Student: The target is a Streptomyces acyl carrier protein: MTLVPAATATAPRRPRQSAGLPAPAVLRAMPTDLRVHTLEACLRRELQLRLRVPPAHRVSGDRPLRRQGVHPLLALQLKRALEHALDVAVPADLLCEGTLGEVAETLAAGLGGGPEVHEGGSP

The starting binder is a nanobody, numbered sequentially along its chain: QVQLQESGGGLVQPGGSLRLSCAASGDIFGIVLMGWYRQAPGHQRELVAVKPDDGPAGYTESVKGRFTISRDNARKMVYLQMNSLKPEDTAVYYCNAFEISLSGGVIKHRDYWGQGTQVTVSS

How does it sit?

Tutor: Every structure and binding outcome here is a computed prediction, not a measurement. The binder's CDR3 lies across target Gly20, Cys42 and Arg45, reaching Leu49. CDR1 packs against target Thr38 and Arg45, while CDR2 meets target Leu34 and forms a salt bridge with Arg58.

Student: Take p.Leu33Ile, p.Ile100Tyr, p.Ser101Arg and p.Asp111Val together. Leu33 rests on target Thr38. Ile100 packs against target Gly20, Cys42 and Arg45, with a backbone hydrogen bond to Arg45. Ser101 grazes target Arg45 and Leu49, and Asp111 has no lasting contact. Can I order this without losing binding?

Tutor: No, predicted binding drops sharply, and no reliable pose emerges. Tyrosine may crowd its site, but no single swap can be blamed.

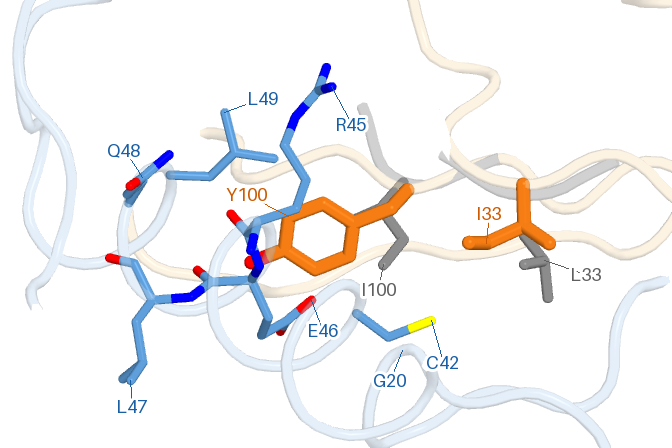
Binder swaps p.Ile100Tyr and p.Leu33Ile with target Gly20, Cys42 and Arg45, showing old side chains in gray, new ones in orange and target residues in blue. The close-ups each come from a single predicted structure, whose polar contacts are dashed; the description keeps to bonds found in a majority of the models.

Student: Does binding survive p.Ile100Trp alone, at that same site?

Tutor: No, it is predicted to weaken greatly, with no dependable pose. The bulky indole probably cannot fit where isoleucine does.

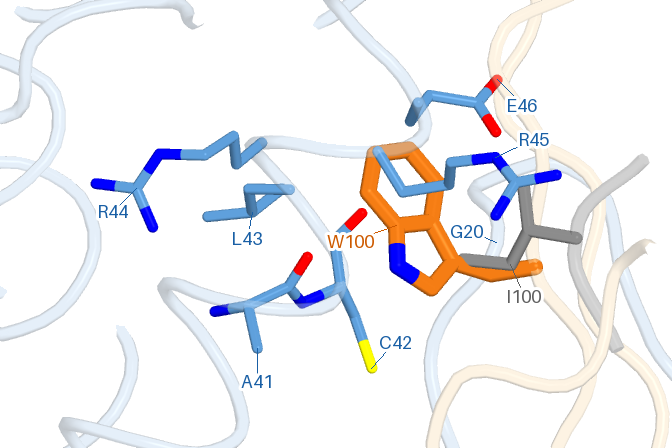
The p.Ile100Trp swap with target Gly20, Cys42 and Arg45.

Student: CDR2's Gly58 just brushes target Leu34. Does the binder attach better after p.Gly58Asp?

Tutor: No, far less well in the prediction, and its placement becomes uncertain. A charge beside leucine may be costly, or the backbone may need glycine's flexibility.

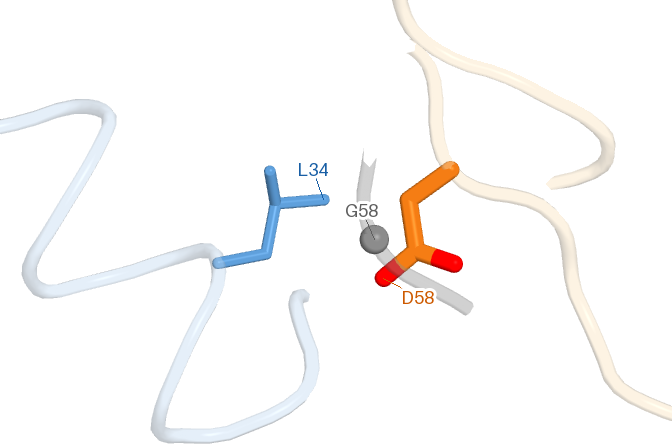
The p.Gly58Asp swap with target Leu34.

Student: CDR3's Phe98 packs against target Gly20, Leu21, Pro22 and Cys42. Does p.Phe98His help or hurt?

Tutor: It helps predicted binding, so this variant becomes the working design. The pose shifts, and His98 hydrogen-bonds to target Gly20's backbone. In this setting, a polar ring may suit that loop well enough to offset the lost packing.

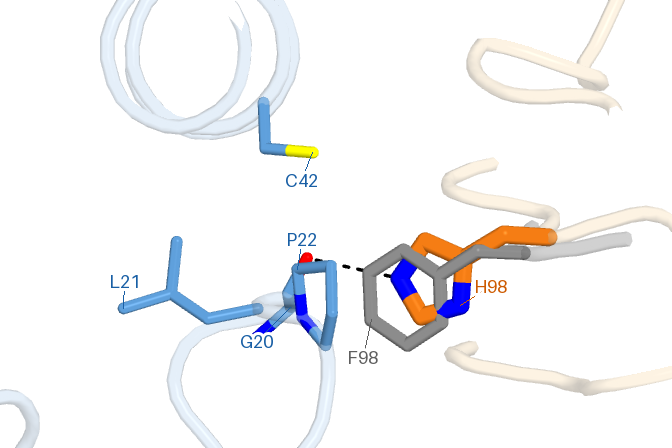
The p.Phe98His swap with target Gly20, Leu21, Pro22 and Cys42.

Student: CDR3's Ser101 now only skims target Leu49. Is the p.Ser101Arg variant tighter or looser than the working design?

Tutor: Much looser, by prediction. Arginine skims Leu49 too, so the contacts don't explain it. Extra positive charge may be unwelcome on this arginine-rich face.

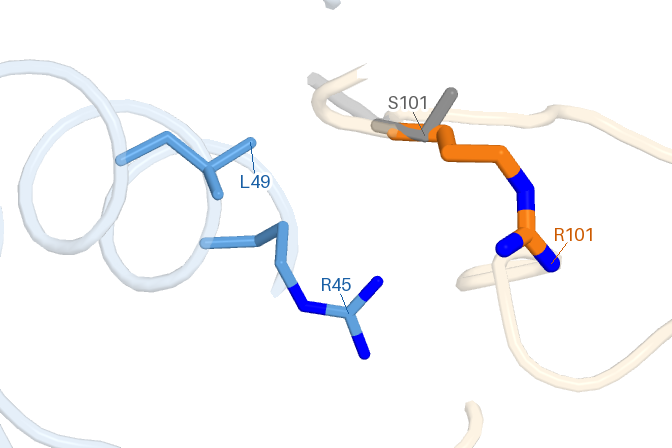
The p.Ser101Arg swap with target Arg45 and Leu49.

Student: Can I safely order p.His98Gly, replacing the residue bonded to target Gly20?

Tutor: No, expect a steep loss of binding, with no settled pose. Glycine offers neither histidine's side-chain hydrogen bond nor phenylalanine's packing, and probably leaves a gap.

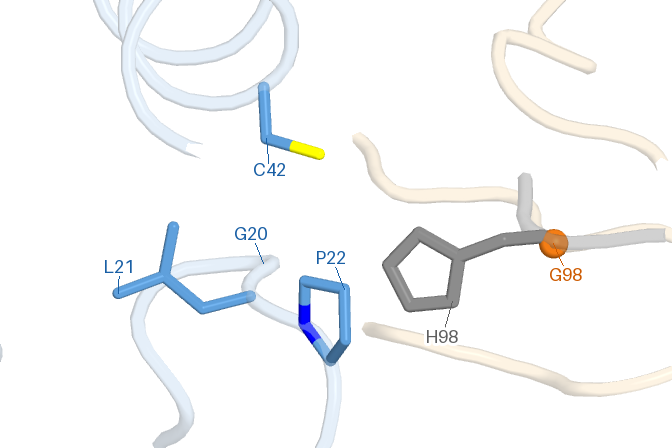
The p.His98Gly swap with target Gly20, Leu21, Pro22 and Cys42.

Student: CDR2's Tyr59 lightly touches target Pro31 and Leu34. Does binding come through p.Tyr59Ile intact?

Tutor: No, modelled binding weakens. Ile59 makes no lasting contact, and binder Pro52 loses its packing on target His37. The tyrosine may help position CDR2.

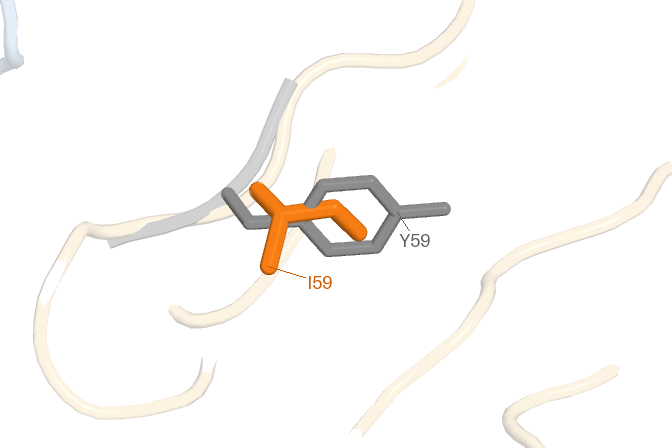
The p.Tyr59Ile swap, with no target residue near enough to be drawn.

Student: CDR1's Val32 lies against target Arg45. Does p.Val32Thr improve attachment?

Tutor: No, predicted attachment is much poorer. Threonine keeps that contact and a similar shape, so perhaps its hydroxyl is a poor substitute for a methyl against arginine's hydrocarbon stem.

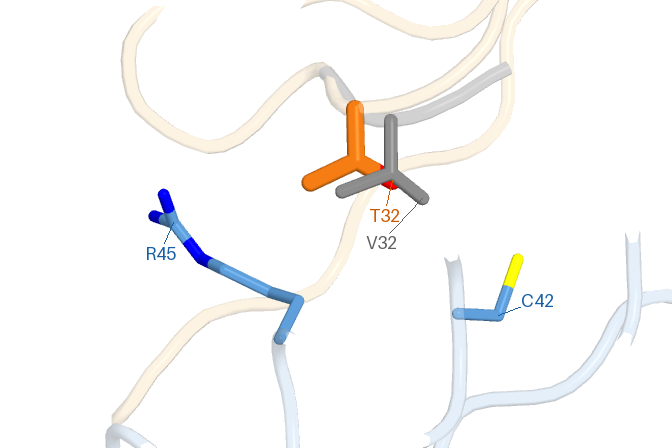
The p.Val32Thr swap with target Cys42 and Arg45.

Student: CDR2's Ala57 has no consistent target contact. Does p.Ala57Phe help or hurt?

Tutor: It is predicted to help, and joins His98 in the working design. Phe57 only grazes target Leu34, but the pose moves. Binder Leu33 gains target Pro22 and Cys42, while binder Pro52 trades target His37 for Thr38. The benefit probably comes from that reseating.

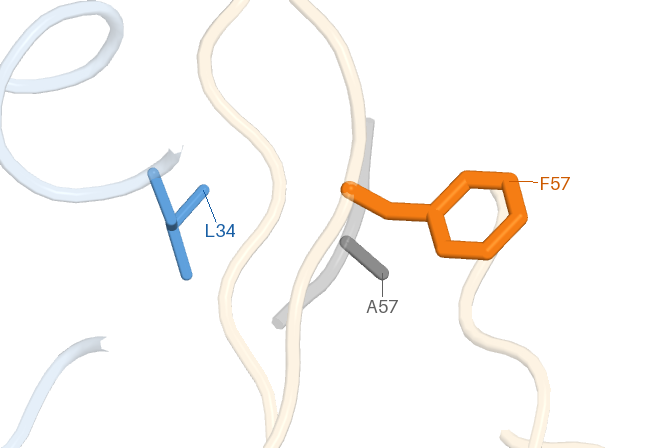
The p.Ala57Phe swap with target Leu34.

Student: Next come p.Val32Tyr, p.Val50Phe, p.Asp53Glu and p.His109Trp together. Val32 packs on target Arg45, which Asp53 brushes, and Val50 on target Met30 and Leu34. His109 lies along target Ser18 to Gly20, hydrogen-bonding to Gly20's backbone and Glu46. Tighter or looser?

Tutor: Far looser in the prediction, with no trustworthy pose. Every swap adds bulk, so crowding is plausible, but their effects can't be separated.

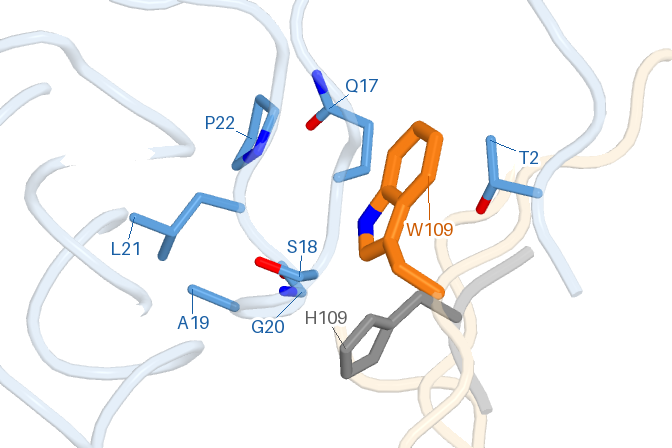
The p.His109Trp swap with target Ser18, Ala19 and Gly20.

Student: CDR2's Gly55 makes no regular target contact. Can I order p.Gly55Leu without risking binding?

Tutor: No, computed binding falls heavily. Leu55 reaches target His37, but the pose shifts. Binder Pro56 loses His37, and binder Gly30 loses its backbone hydrogen bond to target Arg45. In this design, leucine seems to displace more than it adds.

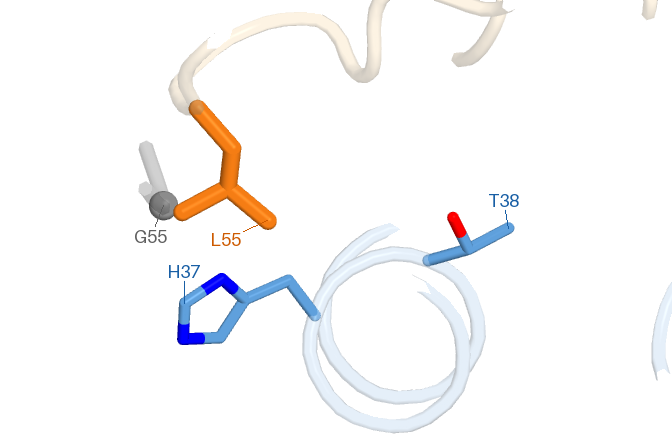
The p.Gly55Leu swap with target His37 and Thr38.

Student: His98 still bonds to target Gly20. Does binding survive the reversal, p.His98Phe?

Tutor: Not intact: it is predicted to weaken. Phenylalanine regains its earlier packing, but the hydrogen bond goes. Binder Leu33 also loses target Pro22 and Cys42, and binder Pro52 loses target Leu34. Phe98 may compete with Leu33 here.

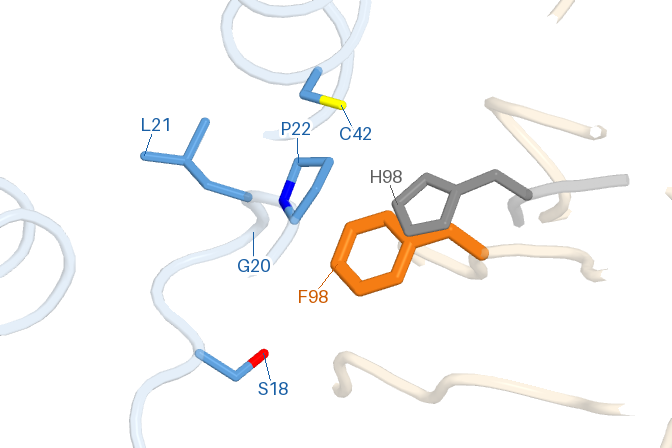
The p.His98Phe swap with target Gly20, Leu21, Pro22 and Cys42.

Student: Now combine p.Gly55Leu, p.Phe57Ala, p.His98Phe and p.Arg110Tyr. Gly55 and CDR3's Arg110 lack stable contacts, Phe57 grazes target Leu34, and His98 bonds to target Gly20. Does the binder attach better?

Tutor: Yes, predicted attachment improves, making this the working design. In a shifted pose, Leu55 packs against target His37, Glu40 and Ala41, and Phe98 covers target Gly20 to Pro22 and Cys42. Ala57 grazes target Leu34, and Tyr110 has no lasting contact.

Binder Phe29, Leu47 and Pro52 gain target Arg45, Leu34 and His37, respectively. Binder Gly30, Leu33 and Asp54 lose their respective links to target Arg45, Pro22 and Arg44. Leu55 and Phe98 each hurt predicted binding separately, so context apparently matters, though no swap can take sole credit.

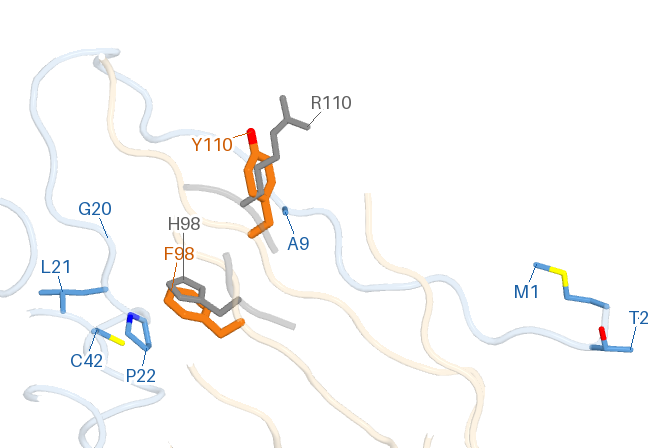
The p.His98Phe and p.Arg110Tyr swaps with target Gly20, Leu21, Pro22 and Cys42.

Student: Ile100 still sits against target Gly20, Cys42 and Arg45. Does p.Ile100Arg help or hurt?

Tutor: It hurts predicted binding badly, leaving no clear pose. Like tryptophan, arginine is probably too large, and it brings positive charge beside target Arg45.

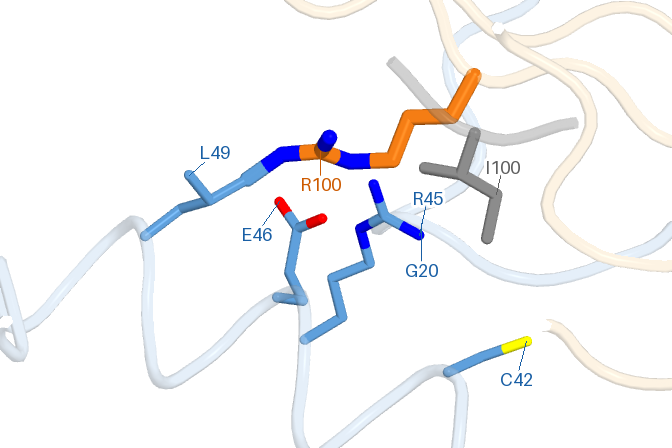
The p.Ile100Arg swap with target Gly20, Cys42 and Arg45.

Student: CDR2's Asp54 forms a salt bridge with target Arg58. Is the p.Asp54Val variant tighter or looser?

Tutor: Neither: predicted affinity is about the same, so Asp54 stays. Valine packs against Arg58, and binder Val32 gains target Ala41 and Cys42, perhaps compensating for the lost charge pair.

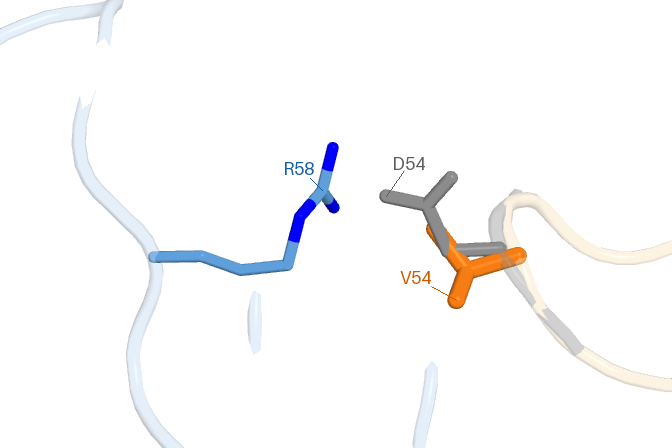
The p.Asp54Val swap with target Arg58.

Student: Which design is best overall?

Tutor: The working design, which differs from the start only by p.Gly55Leu and p.Arg110Tyr. It has a confidently modelled interface and far better predicted binding: QVQLQESGGGLVQPGGSLRLSCAASGDIFGIVLMGWYRQAPGHQRELVAVKPDDLPAGYTESVKGRFTISRDNARKMVYLQMNSLKPEDTAVYYCNAFEISLSGGVIKHYDYWGQGTQVTVSS

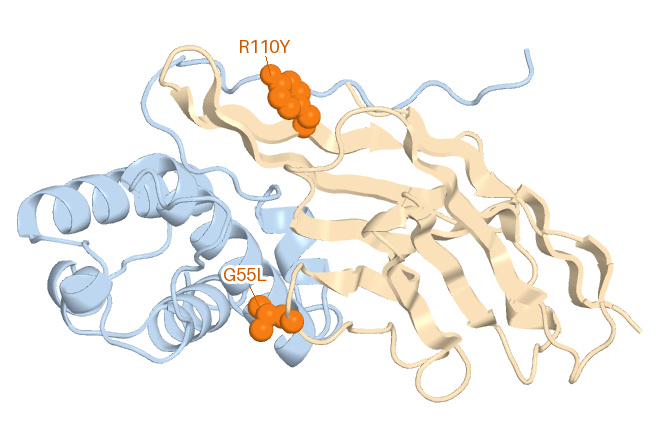
The final complex, with the target pale blue, the binder pale orange and side chains differing from the start as orange spheres.

Student: So what does this target want from a binder?

Tutor: The predictions favor close nonpolar packing. Keep binder Ile100 against target Gly20, Cys42 and Arg45, Val32 against Arg45, and Leu33 against Thr38 and Cys42. Binder position 98 suits a ring beside target Gly20, histidine or phenylalanine depending on its surroundings.

Binder Leu47, Val50 and Pro52 cover target Leu34, while Leu102 and Ile107 cover target Leu49. Binder Leu55 suits the helix at target His37 to Ala41, but is favored only alongside Ala57, Phe98 and Tyr110. Binder Asp53 and Asp54 pair with target Arg58, though valine also serves at 54.

In the binder, the predictions argue against bulk at 100, arginine at 100 or 101, threonine at 32, aspartate at 58, isoleucine at 59 and glycine at 98.